Supplementary Note: Sequential substitutions in a 65-residue minibinder against a bacterial HTH hxlR-type domain-containing protein

The target was an HTH hxlR-type domain-containing protein from Bacteria.

Target sequence: MERTSFAQMRCSLARGLDMIGDWWSPLIIRDLFLNLTHFDELVEDLGISRNLLTRRLKSLITNGIVERVAYQQRPVRYAYRLTTAGRDLVPAILALTAWGDRWARPREGSPILFVHESCGHQFEPTVTCSVCAAAISAEAVKPVPGPGGAAKPGTMLVAERLRAARPHKPVA

Starting binder sequence, the first reference: MITLDEFLEIVDEFAEIYLENGYDDDDLQDELIRDELEDYGIDDSDPRFREYLDEGKRIYRRRRR

Modelled complex:
Amino acid sequence: MERTSFAQMRCSLARGLDMIGDWWSPLIIRDLFLNLTHFDELVEDLGISRNLLTRRLKSLITNGIVERVAYQQRPVRYAYRLTTAGRDLVPAILALTAWGDRWARPREGSPILFVHESCGHQFEPTVTCSVCAAAISAEAVKPVPGPGGAAKPGTMLVAERLRAARPHKPVA
Amino acid sequence: MITLDEFLEIVDEFAEIYLENGYDDDDLQDELIRDELEDYGIDDSDPRFREYLDEGKRIYRRRRR
Repeated sequence: MERTSFAQMRCSLARGLDMIGDWWSPLIIRDLFLNLTHFDELVEDLGISRNLLTRRLKSLITNGIVERVAYQQRPVRYAYRLTTAGRDLVPAILALTAWGDRWARPREGSPILFVHESCGHQFEPTVTCSVCAAAISAEAVKPVPGPGGAAKPGTMLVAERLRAARPHKPVA
Repeated sequence: MITLDEFLEIVDEFAEIYLENGYDDDDLQDELIRDELEDYGIDDSDPRFREYLDEGKRIYRRRRR
């Protein structure tokens, strides 16, 4: 199955999705986070074909999300673990899971629940402002032009409209 | 149409991962190569099948110590 590459887009979301690849990758990342670190464990848990898992692991390793760790030397055998970049994706994957529980809920309820180790409570992740810690809602976000804004694929119209929302000096 | 050289590059990339994960049995490797051939539409009736399968299996043998 062929995926569209977003590597040429200036949009950070598109570029992040390109590093992830497809919908198997967040599931692989989740299973690694849950300590299913061996190839056969990932195949069994996900029901993914071995060739497809191989393609996805190679991509995730190349993109710096997953790394391999030797656990046997003769012959060499590897398990897999998340890099720092891979671990940084886990809160986003949990937030997506919470969204799925709300809007695409399985009839039997959530198959996995999470406990926040710092406070001991079962939790639903929230996305908060890095400056004031308040929760972010779609209604409370104002986009503004950023330094990388240009009329490029992924931001062809958006970057222009954000600049146009401020007074524009006449061009000579 | 995938060429033999192109196919063997794919098999070699996959063999690295598979051998690292304990897929070092001849019958299992045969199955893995057949699965890859199927992804390219090459089944037992395809004239390329025997050569691609046999050469793919040689990739695994070269990588073993």

None of the binders described here was made or tested in the laboratory; the structures, contacts and effects on binding are all computed predictions.

Round 1 introduced Asp39→Ser in the binder's second helix. The substitution was predicted to render the binder neither more nor less potent at binding the target, and the reference was kept. Asp39 had formed a salt bridge with the target's Arg55. Ser39, short and uncharged, gave that up and made only marginal contact with the target's Asn51. The near-equal prediction suggests that this salt bridge had contributed little.

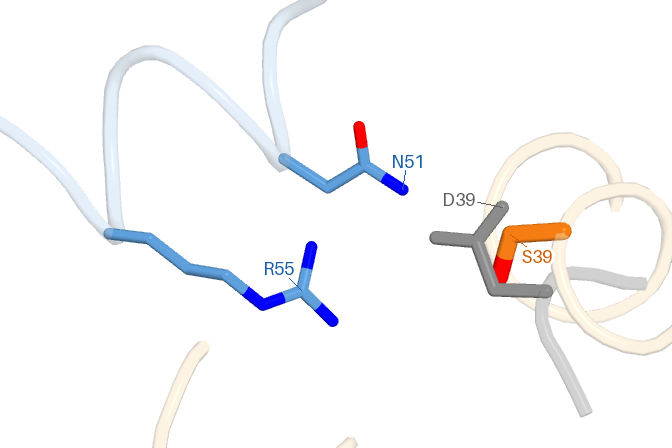
Close-up of binder Asp39→Ser with target Asn51 and Arg55; the old side chain is gray, the new one orange and the target's residues blue. Dashes in these pictures mark polar contacts in a single prediction; the text counts only contacts that most of the models share.

Round 2 combined Asn21→Asp, Tyr23→Phe and Glu31→Arg. The logged outcome was a binder likely far looser than the reference, which stayed unchanged. Asn21, in the first helix, had packed on the target's Phe39 and Tyr80 and hydrogen-bonded to Tyr80. Tyr23, in the following loop, had packed on Phe39, Asp40 and Arg50 and hydrogen-bonded to Asp40. Glu31, in the second helix, had paired with Arg50. No reliable complex was predicted for the variant, so new contacts could not be compared. One plausible contributor is charge: Arg31 would repel Arg50 where Glu31 had attracted it.

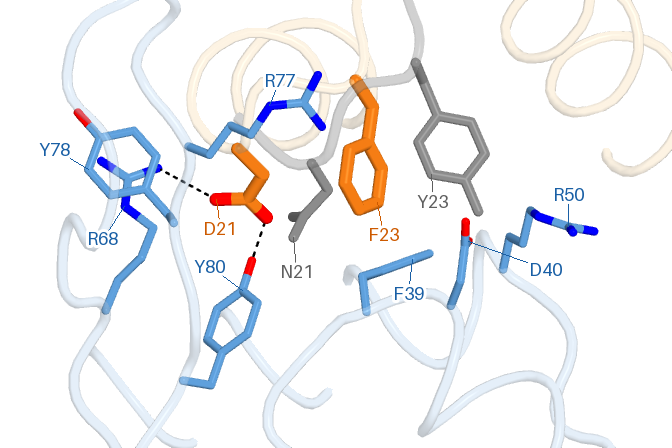
Close-up of binder Asn21→Asp and Tyr23→Phe with target Phe39, Asp40, Arg50, Arg68, Arg77, Tyr78 and Tyr80.

Round 3 evaluated Glu16→Arg, Asp24→Pro and Asp35→Glu. This binder was predicted to bind far more weakly than the reference, and none of the three was carried forward. Glu16, in the first helix, had formed a salt bridge with the target's Arg68, and Asp24, in the loop, one with Arg77. Asp35, in the second helix, had touched Arg50 and Asn51 only lightly. Again the modelled complex was too uncertain to read. The first two substitutions removed negative charges that had faced target arginines, which may have mattered, but the three effects cannot be separated.

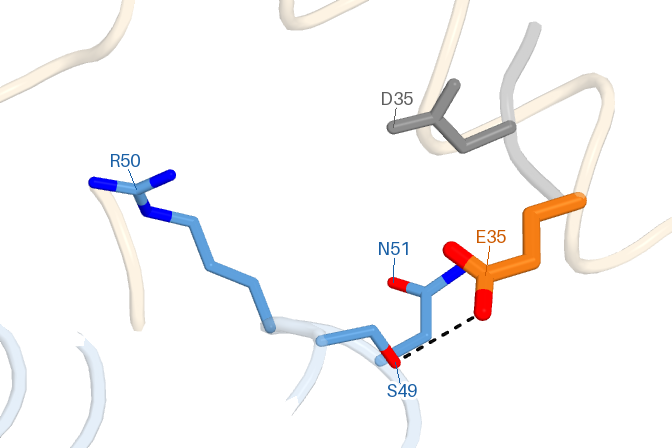
Close-up of binder Asp35→Glu with target Ser49, Arg50 and Asn51.

Round 4 returned to position 39 with Asp39→Tyr. The binding outlook was likely positive, a plain predicted improvement, and Tyr39 entered the reference. The salt bridge with the target's Arg55 was replaced by packing of the tyrosine on the same arginine. Elsewhere, Phe14 also packed on Lys58, Tyr18 packed on Thr54 but lost a hydrogen bond to Asn51, and the backbone of Asp35 hydrogen-bonded to Asn51. A likely reason for the gain is that a broad aromatic ring covers the long arginine side chain better than a small acid does.

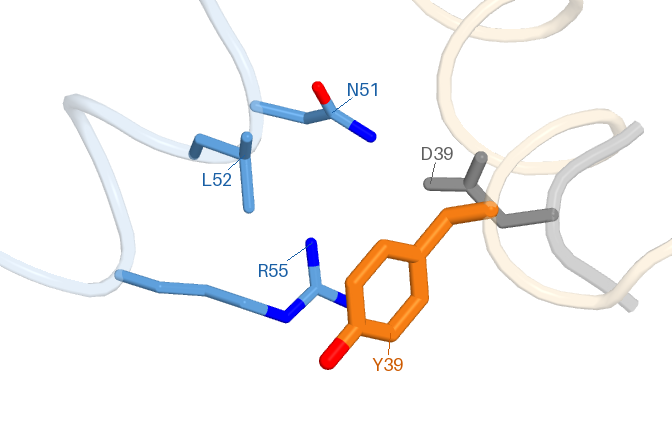
Close-up of binder Asp39→Tyr with target Asn51, Leu52 and Arg55.

Round 5 combined Tyr18→Trp, Asn21→His and Tyr39→Phe. Together they were predicted to render the binder far less potent at binding the target, and the reference stayed as it was. Tyr18, in the first helix, had packed on the target's Phe39, Arg50 and Thr54 and hydrogen-bonded to Thr54 and to the backbone of Arg50 and Asn51. Trp18 kept only the Thr54 hydrogen bond and packed on Asn51. His21 retained the contacts of Asn21 and added others at Tyr78, while Phe39 still packed on Arg55. Backbone hydrogen bonds from Leu19 and Glu20 disappeared, as did the salt bridge between Asp24 and Arg77. The bulkier Trp18 may have disturbed the first helix, though no single substitution can be blamed.

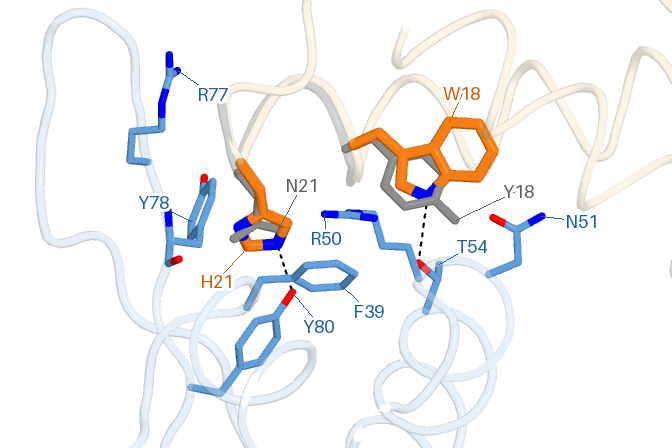
Close-up of binder Tyr18→Trp and Asn21→His with target Phe39, Arg50, Asn51, Thr54, Arg77, Tyr78 and Tyr80.

Round 6 combined Ile17→Phe, Leu28→Ser and Asp35→Glu. The logged outcome was a binder likely tighter than the reference, by a plain margin, and all three were carried forward. Ile17, in the first helix, had packed on the target's Thr54 and Lys58; Phe17 reached Phe39, Thr54, Leu57, Lys58 and Tyr80. Glu35 kept the salt bridge of Asp35 with Arg50 and its backbone hydrogen bond to Asn51, while adding packing and a side-chain hydrogen bond to the backbone of Arg50. Position 28 made no steady contact before or after. The larger hydrophobic surface of Phe17 and the longer acid at 35 both fit the gain, but their shares are unknown.

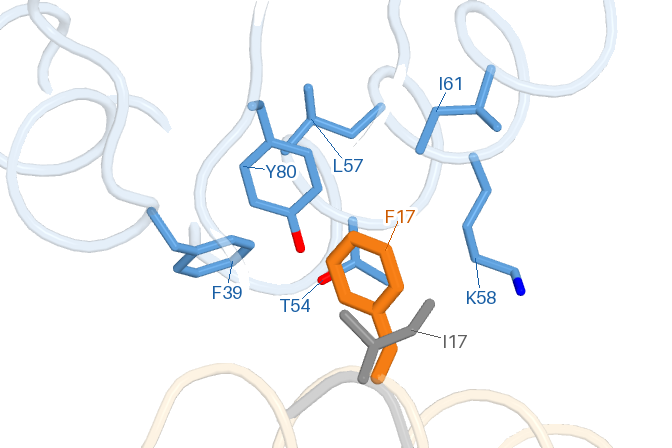
Close-up of binder Ile17→Phe with target Phe39, Thr54, Leu57, Lys58, Ile61 and Tyr80.

Round 7 evaluated Tyr18→Gln, Leu19→Phe and Arg58→Glu. This binder was predicted to bind more weakly than the reference, which was retained. Gln18 kept the hydrogen bond to the target's Thr54 but lost the tyrosine's packing and its hydrogen bonds to the backbone of Arg50 and Asn51. Phe19 made the same backbone hydrogen bond to Arg77 as Leu19, with no added packing. Position 58, in the binder's third helix, had no steady contact in either form. The thinner set of contacts at 18 may account for part of the loss.

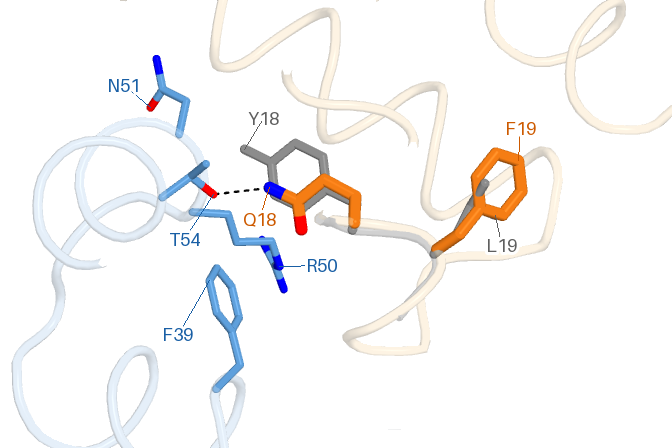
Close-up of binder Tyr18→Gln and Leu19→Phe with target Phe39, Arg50, Asn51 and Thr54.

Round 8 made one substitution, Tyr39→Asp, restoring the original residue. Its binding outlook was strongly negative, and Tyr39 stayed in the reference. Packing on the target's Arg55 was lost, and Asp39 hydrogen-bonded to Asn51 instead, without recovering the original salt bridge. Tyr23 gained a hydrogen bond to Arg50, while Glu35 lost its hydrogen bond to that residue's backbone. Because nothing else was altered, the predicted loss belongs to position 39, where the aromatic surface appears to matter more than the negative charge.

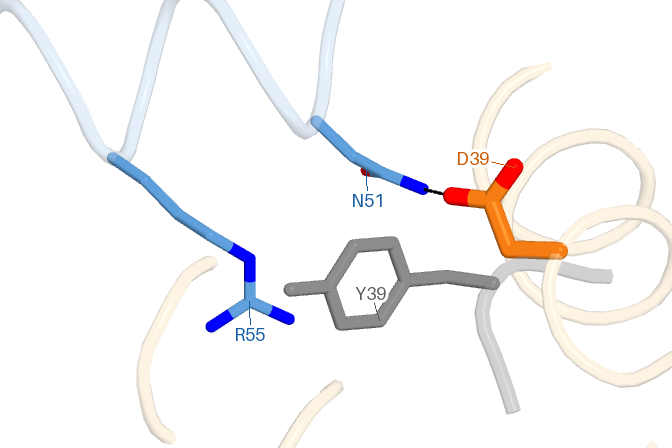
Close-up of binder Tyr39→Asp with target Asn51 and Arg55.

Round 9 combined Phe14→Leu, Tyr18→Gln and Leu19→Phe. The set was predicted to render the binder more potent at binding the target, a plain gain, and all three entered the reference. Leu14 packed on the target's Asn51 and Thr54, whereas Phe14 had packed on Thr54, Arg55 and Lys58. Gln18 now hydrogen-bonded to Arg50, Asn51 and Thr54 and packed on Arg50. Phe19 kept its backbone hydrogen bond to Arg77 and also packed on Pro75. The polar amide of Gln18 seems well matched to these polar neighbors. The same changes at 18 and 19 had accompanied a loss in round 7, so their value depended on context.

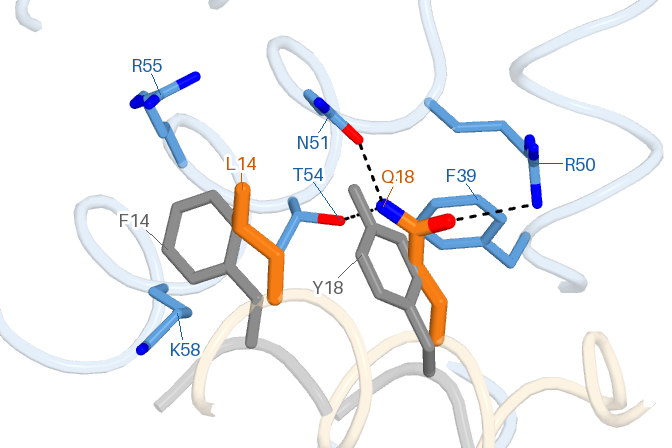
Close-up of binder Phe14→Leu and Tyr18→Gln with target Phe39, Arg50, Asn51, Thr54, Arg55 and Lys58.

Round 10 combined Glu38→Arg, Asp44→Glu and Arg58→Glu. The logged outcome was a binder likely looser than the reference, which did not change. Positions 38 in the second helix, 44 in a loop and 58 in the third helix lacked steady target contacts both before and after. Elsewhere, Gln18 lost its hydrogen bond to the target's Arg50 and Glu20 its packing on Val76. These losses are consistent with the weaker prediction, but the contacts do not show how the three substitutions caused them.

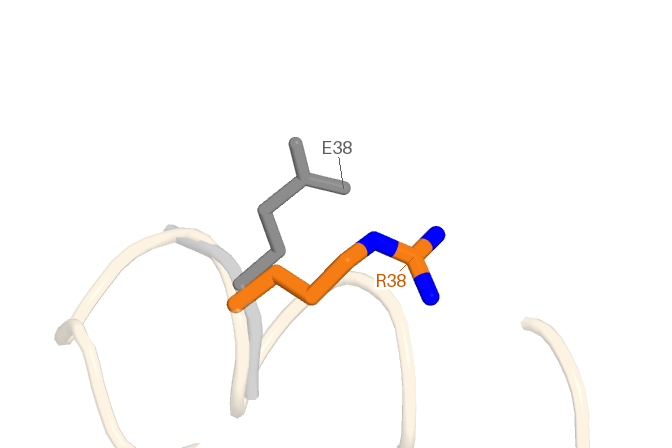
Close-up of binder Glu38→Arg, with no target residue close enough to be drawn.

Round 11 evaluated Gln29→Ile, Glu38→Arg and Tyr39→Asp. This binder was predicted to bind more weakly than the reference, and no substitution was kept. Positions 29 and 38, both in the second helix, made no steady contact in either form. Asp39 lost the tyrosine's packing on the target's Arg55 and gained nothing steady in return, although Leu14 now packed on that arginine. Loss of the aromatic ring is a likely contributor, in keeping with round 8.

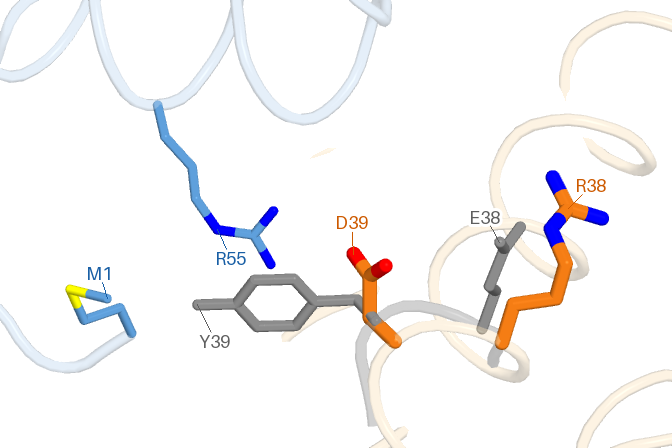
Close-up of binder Glu38→Arg and Tyr39→Asp with target Met1 and Arg55.

Round 12 combined Phe19→Leu, Tyr39→Asp and Asp44→Pro. The binding outlook was strongly negative, and the reference was retained. Leu19 lost both the packing on the target's Pro75 and the backbone hydrogen bond to Arg77. Asp39 only grazed Ser49, and position 44 remained out of contact. Gln18 lost its contacts with Arg50, and Phe17 exchanged packing on Phe39 for packing on Arg68. The smaller side chains at 19 and 39 offered less surface, a probable but unseparated part of the loss.

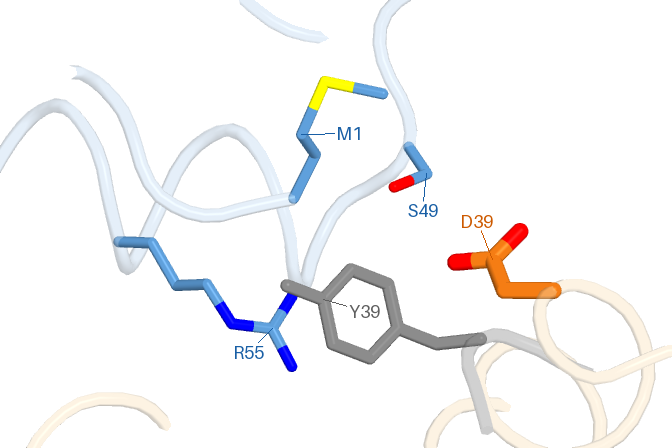
Close-up of binder Tyr39→Asp with target Met1, Ser49 and Arg55.

Round 13 tested Tyr39→Asp alone in the current reference. It was predicted to render the binder far less potent at binding the target, so Tyr39 was kept. Asp39 made only slight contact with the target's Arg55 in place of the tyrosine's packing. Glu13 gained a salt bridge with Lys58, and Glu20 lost its packing on Val76. As in round 8, the small acid appears to be a poor substitute for the aromatic ring.

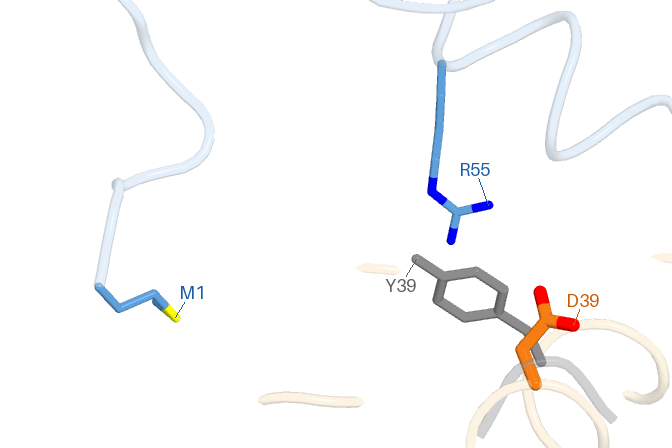
Close-up of binder Tyr39→Asp with target Met1 and Arg55.

Round 14 combined Glu31→Ala, Leu32→Tyr and Glu36→Leu, all in the second helix. The logged outcome was a binder likely far looser than the reference, which stayed in place. Glu31 had formed a salt bridge with the target's Arg50; Glu36 had paired with Arg55 and hydrogen-bonded to Asn51; the backbone of Leu32 had hydrogen-bonded to Asn51. The variant gave no dependable complex from which to read replacements. Removing two negative charges that faced arginines is a reasonable partial explanation.

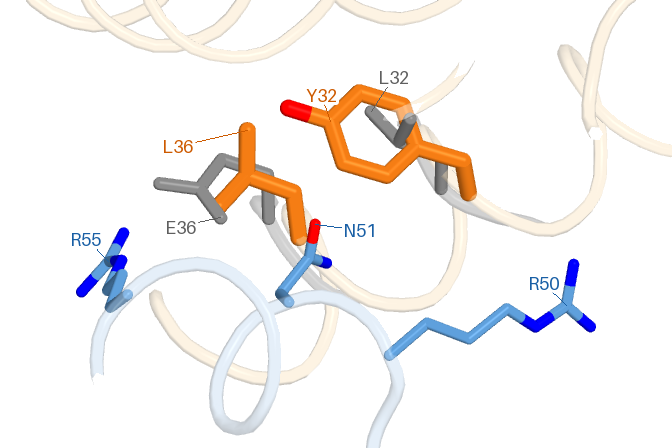
Close-up of binder Leu32→Tyr and Glu36→Leu with target Arg50, Asn51 and Arg55.

Round 15 evaluated Gln18→His, Ser28→Asp and Arg65→Gln. This binder was predicted to bind far more weakly than the reference, and Gln18, Ser28 and Arg65 were all retained. His18 kept hydrogen bonds to the target's Asn51 and Thr54 but lost both contacts with Arg50. Asp28 exchanged a backbone hydrogen bond to Arg50 for a salt bridge with it. Position 65, at the chain's end, made no steady contact. The lost Arg50 contacts at 18 may have contributed, yet the new salt bridge shows that an added charge pair did not ensure a better prediction.

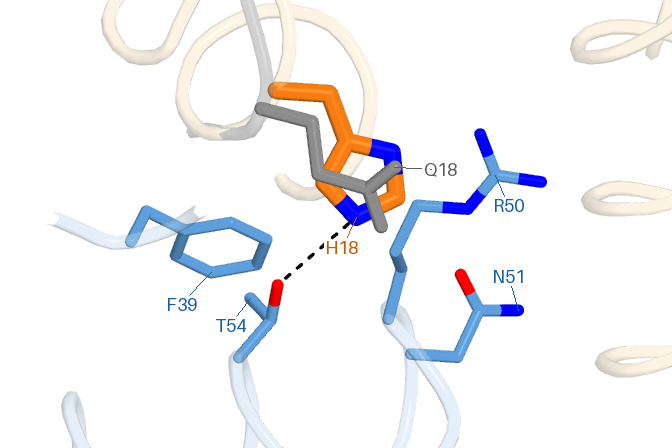
Close-up of binder Gln18→His with target Phe39, Arg50, Asn51 and Thr54.

Round 16 made the single substitution Leu53→Phe in the binder's third helix. Its binding outlook was strongly negative, and Leu53 was kept. Neither residue made steady contact with the target, and the one recorded change was a gained salt bridge between Glu13 and the target's Lys58. The contacts therefore do not explain the large predicted loss.

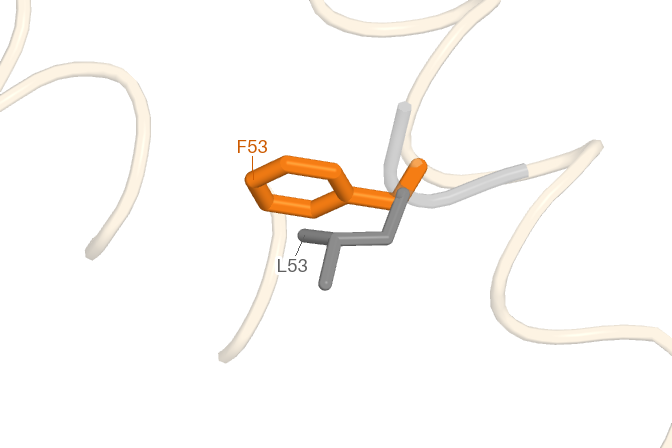
Close-up of binder Leu53→Phe, with no target residue close enough to be drawn.

The best design overall was the reference set in round 9, predicted to bind far more strongly than the starting design. It carried Phe14→Leu, Ile17→Phe, Tyr18→Gln, Leu19→Phe, Leu28→Ser, Asp35→Glu and Asp39→Tyr.

Final binder sequence: MITLDEFLEIVDELAEFQFENGYDDDDSQDELIREELEYYGIDDSDPRFREYLDEGKRIYRRRRR

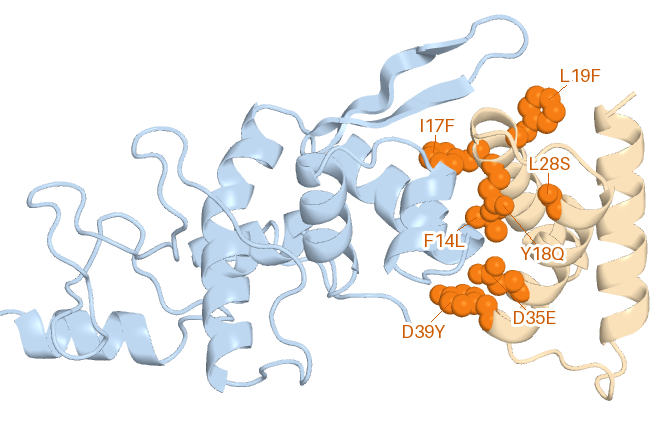
The whole final complex, with the target pale blue, the binder pale orange and the side chains that differ from the start shown as orange spheres.

Taken together, the predictions favor a binder whose first helix and second helix do different work on this target. On the first helix, position 17 favored a large hydrophobic side chain, with Phe17 lying among the target's Phe39, Thr54, Leu57, Lys58 and Tyr80. Position 18 favored a polar, uncharged Gln that can address Arg50, Asn51 and Thr54, provided its neighbors suit it; Trp and His appeared only in weaker combinations. Leu14 and Phe19 belonged to the best set, but their separate effects are unknown. Asn21, packing on Phe39 and hydrogen-bonding to Tyr80, was worth keeping.

The second helix and the loop before it faced several target arginines, and there the predictions favored retaining acids: Asp24 toward Arg77, Glu31 toward Arg50 and Glu36 toward Arg55. Every set that removed one of them fared far worse, though always alongside other changes. Glu35 was compatible with the best design, but its own contribution was not isolated. The clearest lesson concerned position 39, where Tyr packing on Arg55 was favored over Asp in single substitutions on three references. An acid opposite an arginine was thus not always the better choice.

The predictions advise against reversing charge near the target's arginines, giving up the aromatic ring at 39, or assuming that positions without target contact are free to change. Leu53→Phe alone was predicted to be costly despite touching nothing on the target.